The target is endodeoxyribonuclease RusA from an unclassified Ackermannviridae virus.

Target sequence: MITVDLPFRLPGANEYTNACRRNRFAGGKVKSDYTQAVALYFRGLPPVTEPVKIRFIWHERTRRRDKDNVAFGKKFILDGMQSAGFLPNDNNRWVVGFEDCFVYDGRDGVEIEIIEKMEE

Starting minibinder: NPVERFLQLLKSMLKAKSKNAEQAKKMEDAGGRLFDKFMAKVMSLREENGSISDETIEKLMSKFKKKLEKLFEKYSQ

Here is the predicted structure of the unmutated complex.
């Protein structure tokens, strides 16, 4: 199992959608910026060689954002993992499932656990 | 890429200034909050102006670098 911690908040679904609507290029910049932010934390890790389950532990300071809105951040994490060369692709061959956990402990961040298929 | 440069600076300063893993984690979390403020400002300026010049980003980066340095002096003591 590999664990990666992001010490920052990812954009939610509403935030990303609003950026796209206000300026047709702003959505692309949000995606690019946060893809690169995530990629930095996966850069240099040995790529996965087996299908994986990915567990996300979402740390939120408040309960203001709905869970599906928060979990939209998977988009940037999967893109970042691929950009860093850690995850070959995010299709069904490589990603067997997701788990989402939500923790309200006074910080914003994401703990990412990569679990190879044969590990139980 | 100003996002990557900010986070690379954060990681570099953690390596240089933290005394142990526990302190490094606290400093990283505090630096992450500062990164969130930096990104909020970048996104706000892009929305207001439609784009943001390299010169403006560099000025903003310089401002937030100073904030990060001051923040980490608190934890270095």
């Amino acid at each position: 199992m590999i664990t990666v911690d992001l010490p920052f908040r990812l954009p939610g679904a509403n935030e990303y959608t609003n950026a796209c609507r206000r300026n047709r290029f702003a959505g692309g910049k949000v995606k690019s910026d946060y893809t690169q932010a995530v990629a930095l934390y996966f850069r240099g890790l040995p790529p996965v060689t087996e299908p994986v389950k990915i567990r996300f532990i979402w740390h939120e300071r408040t309960r203001r954002r709905d869970k599906d809105n928060v979990a939209f951040g998977k988009k940037f994490i999967l893109d970042g993992m691929q950009s860093a060369g850690f995850l070959p692709n995010d299709n069904n061959r490589w990603v067997v499932g997701f788990e989402d956990c939500f923790v309200y402990d006074g910080r914003d961040g994401v703990e990412i656990e990569i679990i190879e298929k044969m590990e139980e | 890429n100003p996002v990557e440069r900010f986070l690379q600076l954060l990681k570099s300063m953690l390596k240089a200034k933290s005394k142990n893993a526990e302190q490094a984690k606290k400093m990283e979390d505090a630096g992450g909050r500062l990164f969130d403020k930096f990104m909020a400002k970048v996104m706000s300026l892009r929305e207001e102006n439609g784009s943001i010049s390299d010169e403006t980003i560099e000025k903003l980066m310089s401002k937030f670098k100073k904030k990060l340095e001051k923040l980490f002096e608190k934890y270095s003591q």

All structures here, and the effect of every edit, are computed predictions rather than measurements.

The first mutant combines p.Asn1Ser, p.Asp36Glu and p.Arg46Tyr. The binder's Asn1 grazes target Gln36, its Asp36 rests on target Phe8 and Arg9, and its Arg46 lies against target Lys29 while pairing with Asp33. The mutant is predicted to bind more tightly and becomes the working design. Ser1 hydrogen-bonds to Gln36, the longer Glu36 forms a salt bridge with Arg9, and Tyr46 spans target Ala26, Lys29 and Asp33, hydrogen-bonding to the last. Any of these could contribute.

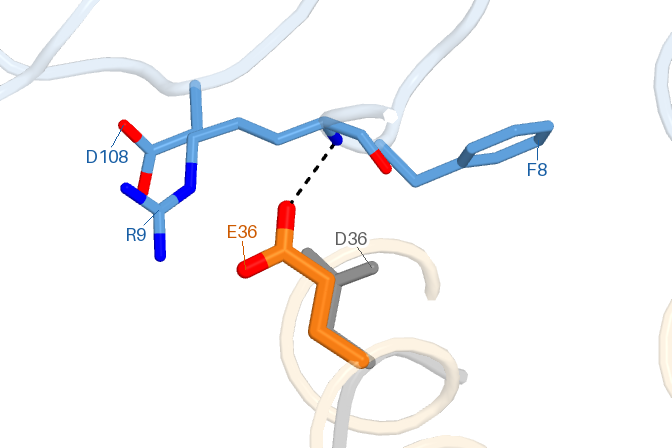
The p.Asp36Glu edit, with the old side chain gray, the new one orange, and target Phe8, Arg9 and Asp108 blue. Only one of the repeated predictions is pictured each time, with dashes for its possible hydrogen bonds; the text counts only contacts that most of the models share.

Next, p.Met39Trp replaces a methionine that leans on target Tyr34. This mutant falls far behind in the prediction. Trp39 touches target Asp33 as well as Tyr34, but binder Glu36 loses its salt bridge and binder Met43 leaves target Val30. The rigid indole probably disturbs the fit of the second helix.

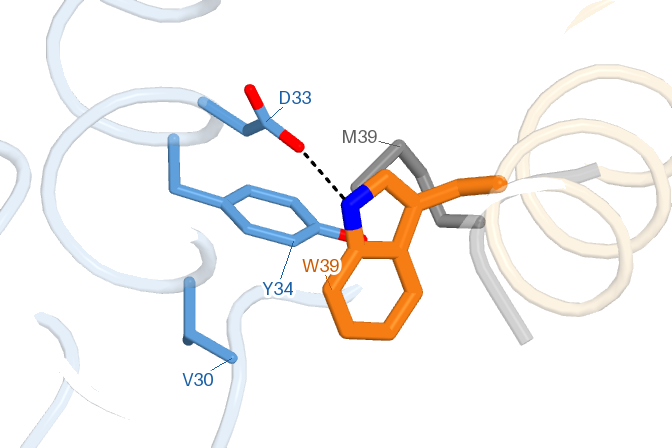
The p.Met39Trp edit beside target Val30, Asp33 and Tyr34.

In p.Glu4Val, p.Asp29Tyr and p.Tyr46Arg, the binder gives up acids paired with target Arg43 and Arg107, respectively, and the ring beside target Ala26. Predicted binding is about unchanged, so the working design stays. Val4 meets target Gln36 and Tyr29 engages target Asp5, Pro7 and Arg107, while Arg46 pairs with Asp33 but misses Ala26. Gains and losses may cancel.

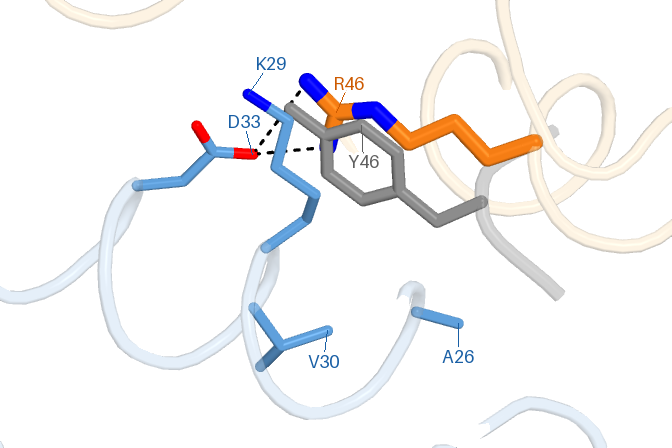
The p.Tyr46Arg edit near target Ala26, Lys29, Val30 and Asp33.

Applying just p.Glu4Val and p.Asp29Tyr removes the same salt bridges. This pair outperforms the working design in silico and is carried forward. Val4 again meets target Gln36, and Tyr29 lies on target Pro7 and Arg107 with a hydrogen bond to Asp5. Only position 46 differs from the previous mutant, so tyrosine appears preferable to arginine there, perhaps for its broader packing.

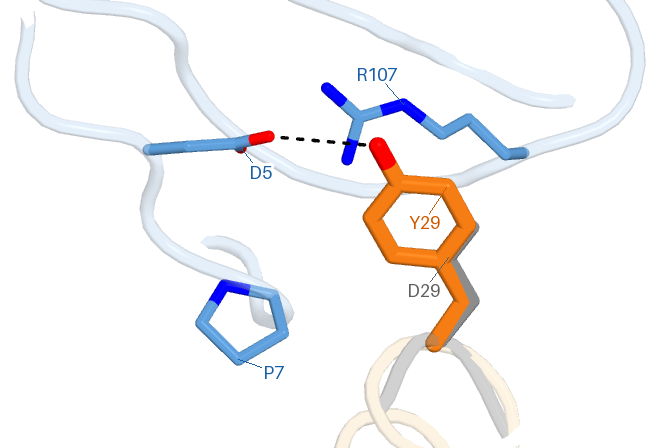
The p.Asp29Tyr edit with target Asp5, Pro7 and Arg107.

The edits p.Glu47Tyr and p.Glu48Asp alter the end of the second helix, where Glu47 touches target Ala19 and pairs with Arg22, and Glu48 brushes target Asn23. Predicted binding is weaker. Tyr47 adds contact with target Ala26 but cannot form the salt bridge, Asp48 has no lasting contact, and binder Glu36 loses its bridge too. Either edit could be responsible.

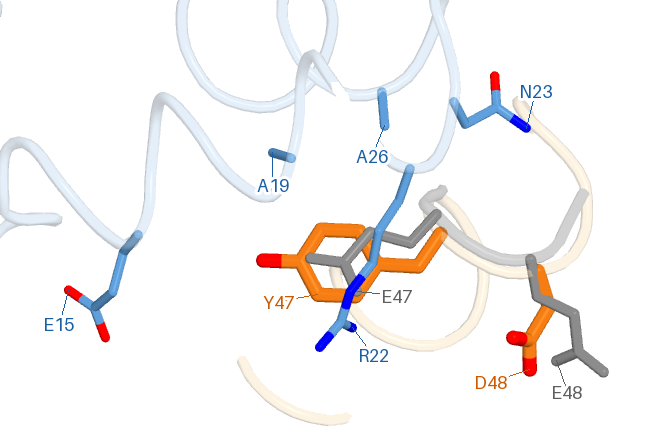
The p.Glu47Tyr and p.Glu48Asp edits among target Glu15, Ala19, Arg22, Asn23 and Ala26.

Another mutant carries p.Glu28Gln, p.Arg33Leu and p.Glu47Arg, at residues touching target Pro7, Arg61 and Arg22, respectively. It underperforms in silico. The new side chains keep those neighbours, but Arg47 puts a positive charge beside Arg22, and salt bridges to target Asp5 and Arg9 disappear. Repulsion is a plausible contributor.

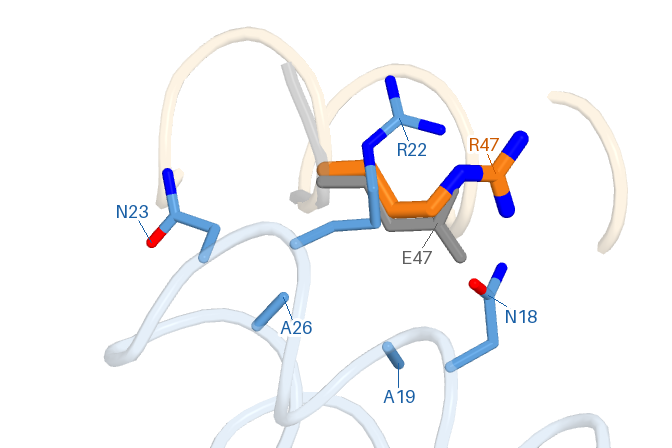
The p.Glu47Arg edit beside target Ala19, Arg22 and Asn23.

With p.Val3Asn and p.Tyr29Asn, amides replace a valine set against target Asp33 and Ala37 and the ring covering target Pro7. The mutant is predicted to bind much more weakly. Asn3 hydrogen-bonds to the Asp33 backbone but leaves Ala37, and Asn29 retains only target Arg107. Lost packing at either site may matter.

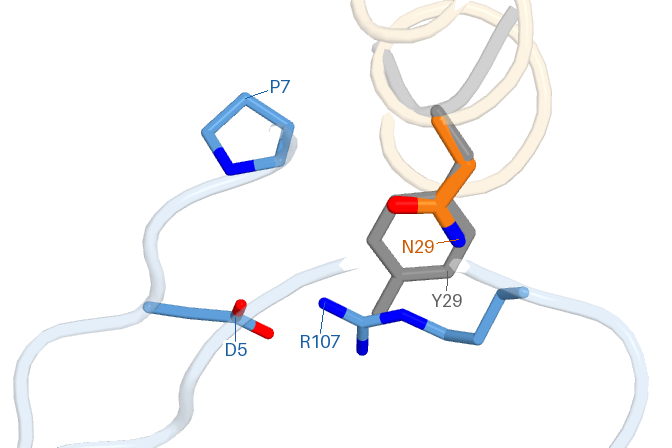
The p.Tyr29Asn edit near target Asp5, Pro7 and Arg107.

On its own, p.Val3Ala trims that same valine beside target Asp33 and Ala37. It comes out ahead in the prediction and joins the working design. Ala3 touches only Asp33, which now also hydrogen-bonds to binder Ser1 and contacts binder Met39. A smaller side chain seems to let the binder settle against this target helix.

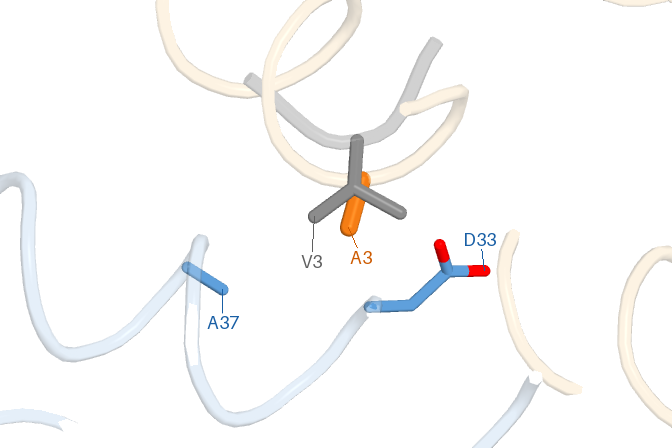
The p.Val3Ala edit with target Asp33 and Ala37.

Then p.Ala3Leu enlarges the methyl group resting on target Asp33. The mutant underperforms badly in silico. Leu3 reaches target Tyr34, but binder Met39 loses Asp33 and binder Tyr29 loses target Pro7. The extra bulk probably shifts the binder's seating.

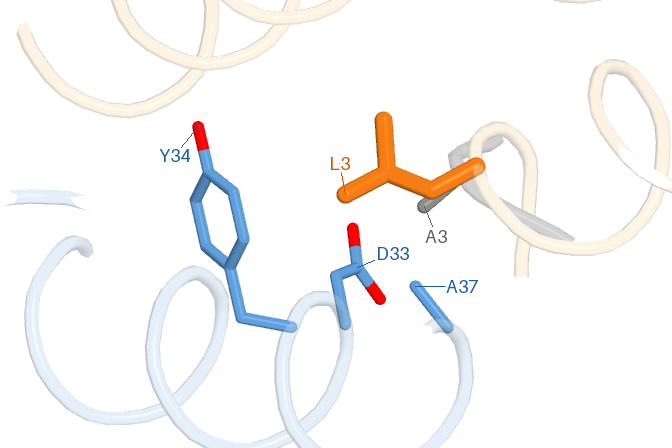
The p.Ala3Leu edit beside target Asp33, Tyr34 and Ala37.

The combination of p.Tyr29Trp, p.Met39Gln and p.Val42Ile changes a tyrosine hydrogen-bonded to target Asp5 and Arg107, a methionine on target Asp33 and Tyr34, and a valine skimming Asp33. It comes out behind in the prediction. Trp29 packs without those hydrogen bonds, and Ile42 stays peripheral. Gln39 bonds to Asp33 while binder Ser1 and Tyr46 cease to, suggesting competition for that carboxylate.

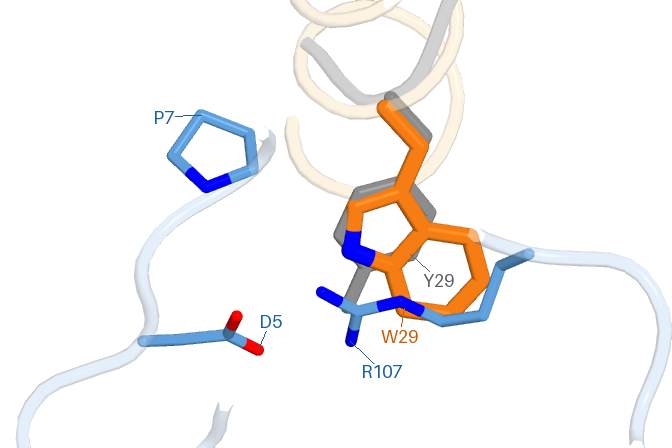
The p.Tyr29Trp edit with target Asp5, Pro7 and Arg107.

The single edit p.Tyr29Arg replaces the ring contacting target Asp5, Pro7 and Arg107. It comes out about level in the prediction, and Tyr29 is retained. Arg29 touches only Arg107, despite their like charges. The contacts do not explain this tolerance, but the tyrosine's hydrogen bonds look dispensable.

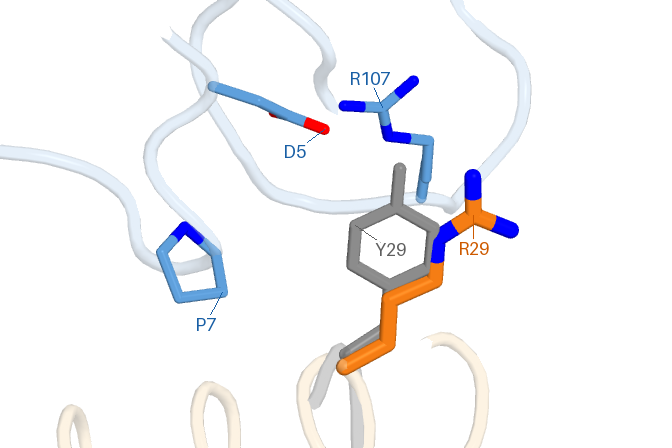
The p.Tyr29Arg edit near target Asp5, Pro7 and Arg107.

Next come p.Ala3Arg, p.Arg33Lys and p.Gly50Glu. The binder's Ala3 sits on target Asp33, its Arg33 on target Arg61, and its loop Gly50 lightly touches target Asn23, Phe25 and Lys29. Predicted binding is far weaker. Arg3 forms a salt bridge with Asp33, but binder Ser1 loses its hydrogen bond there. Lys33 stops packing against Arg61, and Glu50 only grazes Asn23. Crowding at position 3 would fit the leucine result, though the other edits may contribute.

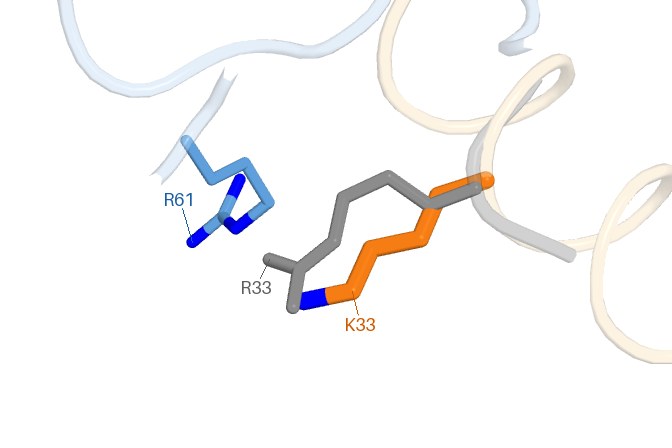
The p.Arg33Lys edit beside target Arg61.

Together, p.Tyr29Phe and p.Tyr46Arg replace one tyrosine bonded to target Asp5 and Arg107 and another bonded to target Asp33. The pair underperforms in silico. Phe29 keeps its packing but lacks the bonding hydroxyl, and Arg46 pairs with Asp33 but covers less of the target helix. The earlier comparison at position 46 makes arginine the likelier cause.

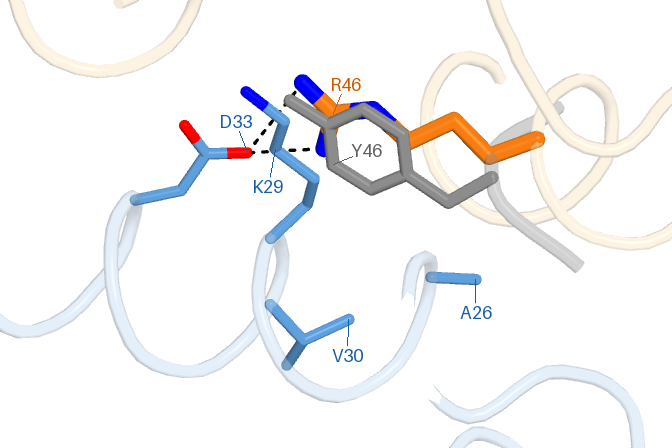
The p.Tyr46Arg edit with target Ala26, Lys29, Val30 and Asp33.

A related mutant joins p.Lys25His to p.Tyr46Arg, changing a lysine paired with target Asp5 and the ring spanning target Ala26 to Asp33. It is predicted to bind more weakly. His25 scarcely reaches Asp5, binder Tyr29 loses its bond to that acid, and Arg46 again misses Ala26. Histidine, shorter and mostly neutral, may add to the arginine's cost.

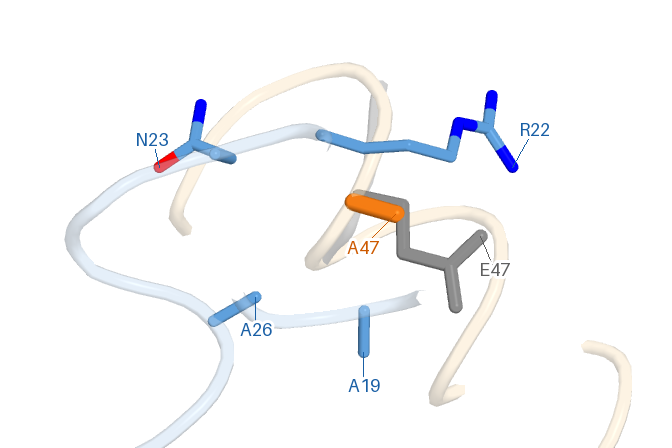
The p.Glu47Ala edit near target Ala19, Arg22, Asn23 and Ala26.

A correction on order: p.Leu9Ile, p.Glu22Lys and p.Glu47Ala are tried together just before that histidine mutant, on the same working design. Binder Leu9 and Glu22 have no lasting target contact, while Glu47 touches target Ala19, Arg22 and Asn23. This mutant performs about the same in silico and is not kept. Ile9 and Lys22 remain off the interface, and Ala47 still touches Arg22, so the salt bridge there appears optional.

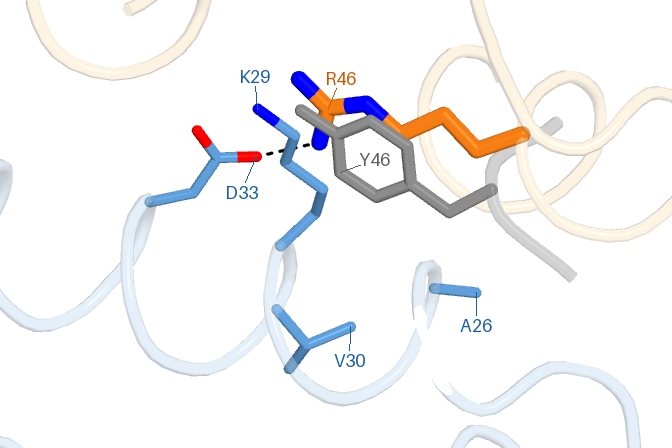
The p.Tyr46Arg edit of the histidine mutant, beside target Ala26, Lys29, Val30 and Asp33.

The edits p.Glu28Gln, p.Glu36Ile and p.Tyr46Gly affect residues on target Pro7, on Phe8 and Arg9, and on Ala26, Lys29 and Asp33, respectively. The mutant lands far behind in the prediction. Gln28 keeps Pro7, but Ile36, now against target Arg9 and Asp108, loses Phe8 and the polar bonds to Arg9. Gly46 makes no stable contact and may also loosen its helix.

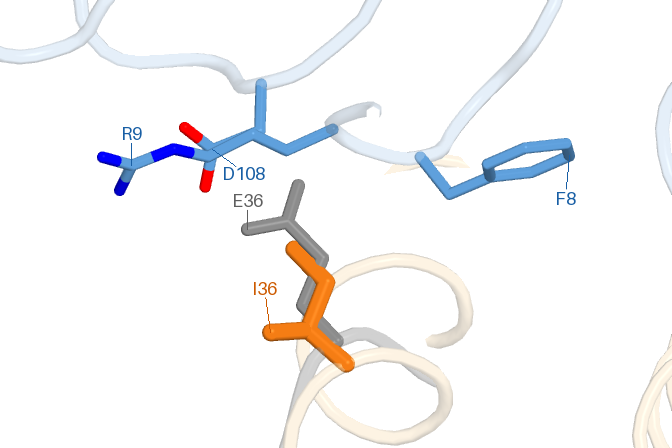
The p.Glu36Ile edit with target Phe8, Arg9 and Asp108.

In p.Ser1Tyr, p.Leu7Phe and p.Tyr46Asp, the serine and tyrosine bonded to target Asp33 change along with a leucine nestled among target Phe8, Ala37 and Leu40. Much weaker binding is predicted. Tyr1 moves to target Ser32 and Gln36, Phe7 trades Ala37 and Leu40 for target Tyr41, and Asp46 pairs with target Lys29. The new contacts apparently fail to replace the old fit.

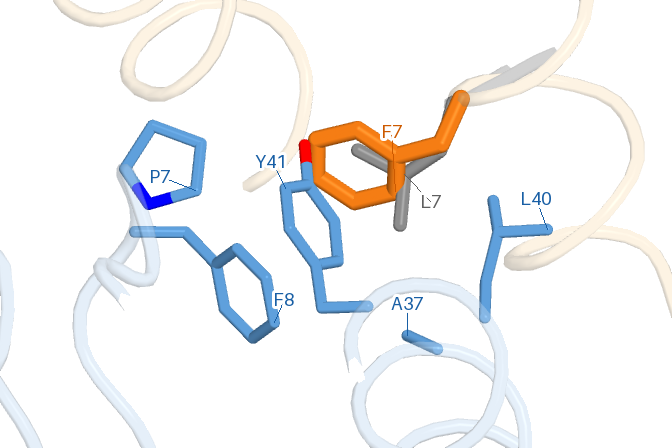
The p.Leu7Phe edit among target Pro7, Phe8, Ala37, Leu40 and Tyr41.

With p.Lys11Leu, p.Met43Gln and p.Glu47Arg, the residues replaced touch target Tyr41, Val30 and Arg22, respectively. This mutant underperforms in silico. Leu11 makes only glancing contact, Gln43 adds a hydrogen bond to target Tyr34, and Arg47 again faces Arg22. Charge repulsion may be part of the cost.

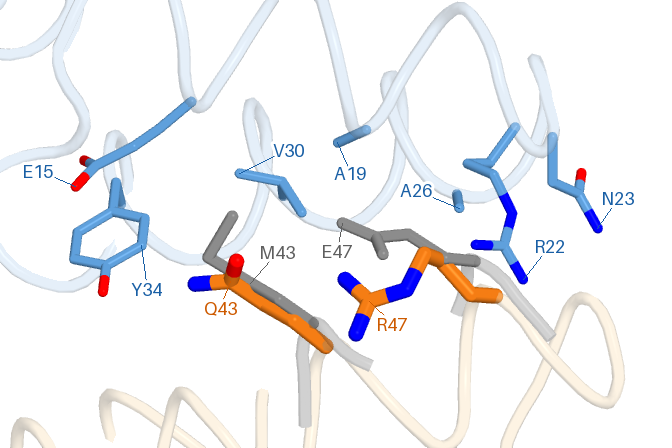
The p.Glu47Arg and p.Met43Gln edits near target Arg22, Asn23, Val30 and Tyr34.

The best design carries p.Asn1Ser, p.Val3Ala, p.Glu4Val, p.Asp29Tyr, p.Asp36Glu and p.Arg46Tyr, and is predicted to bind far more tightly than the start.

Final sequence: SPAVRFLQLLKSMLKAKSKNAEQAKKMEYAGGRLFEKFMAKVMSLYEENGSISDETIEKLMSKFKKKLEKLFEKYSQ

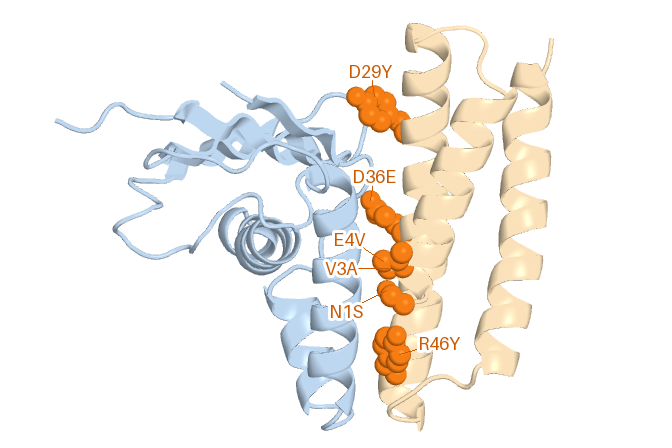
The final complex, with the target pale blue, the binder pale orange and changed side chains as orange spheres.

The predictions favor a close fit around target Asp33: a small alanine at binder position 3, a flexible methionine at 39, and a tyrosine at 46 that both packs and hydrogen-bonds. With less certainty, since these changed only in combinations, they favor serine at 1, leucine at 7 against target Phe8, lysine at 25 beside target Asp5, and glutamate at 36 reaching target Arg9. Binder position 29 accepts tyrosine or arginine, and 47 appears to accept glutamate or alanine. The predictions disfavor bulk at 3, tryptophan at 39, losing the ring at 46 and, probably, a positive charge at 47 facing target Arg22.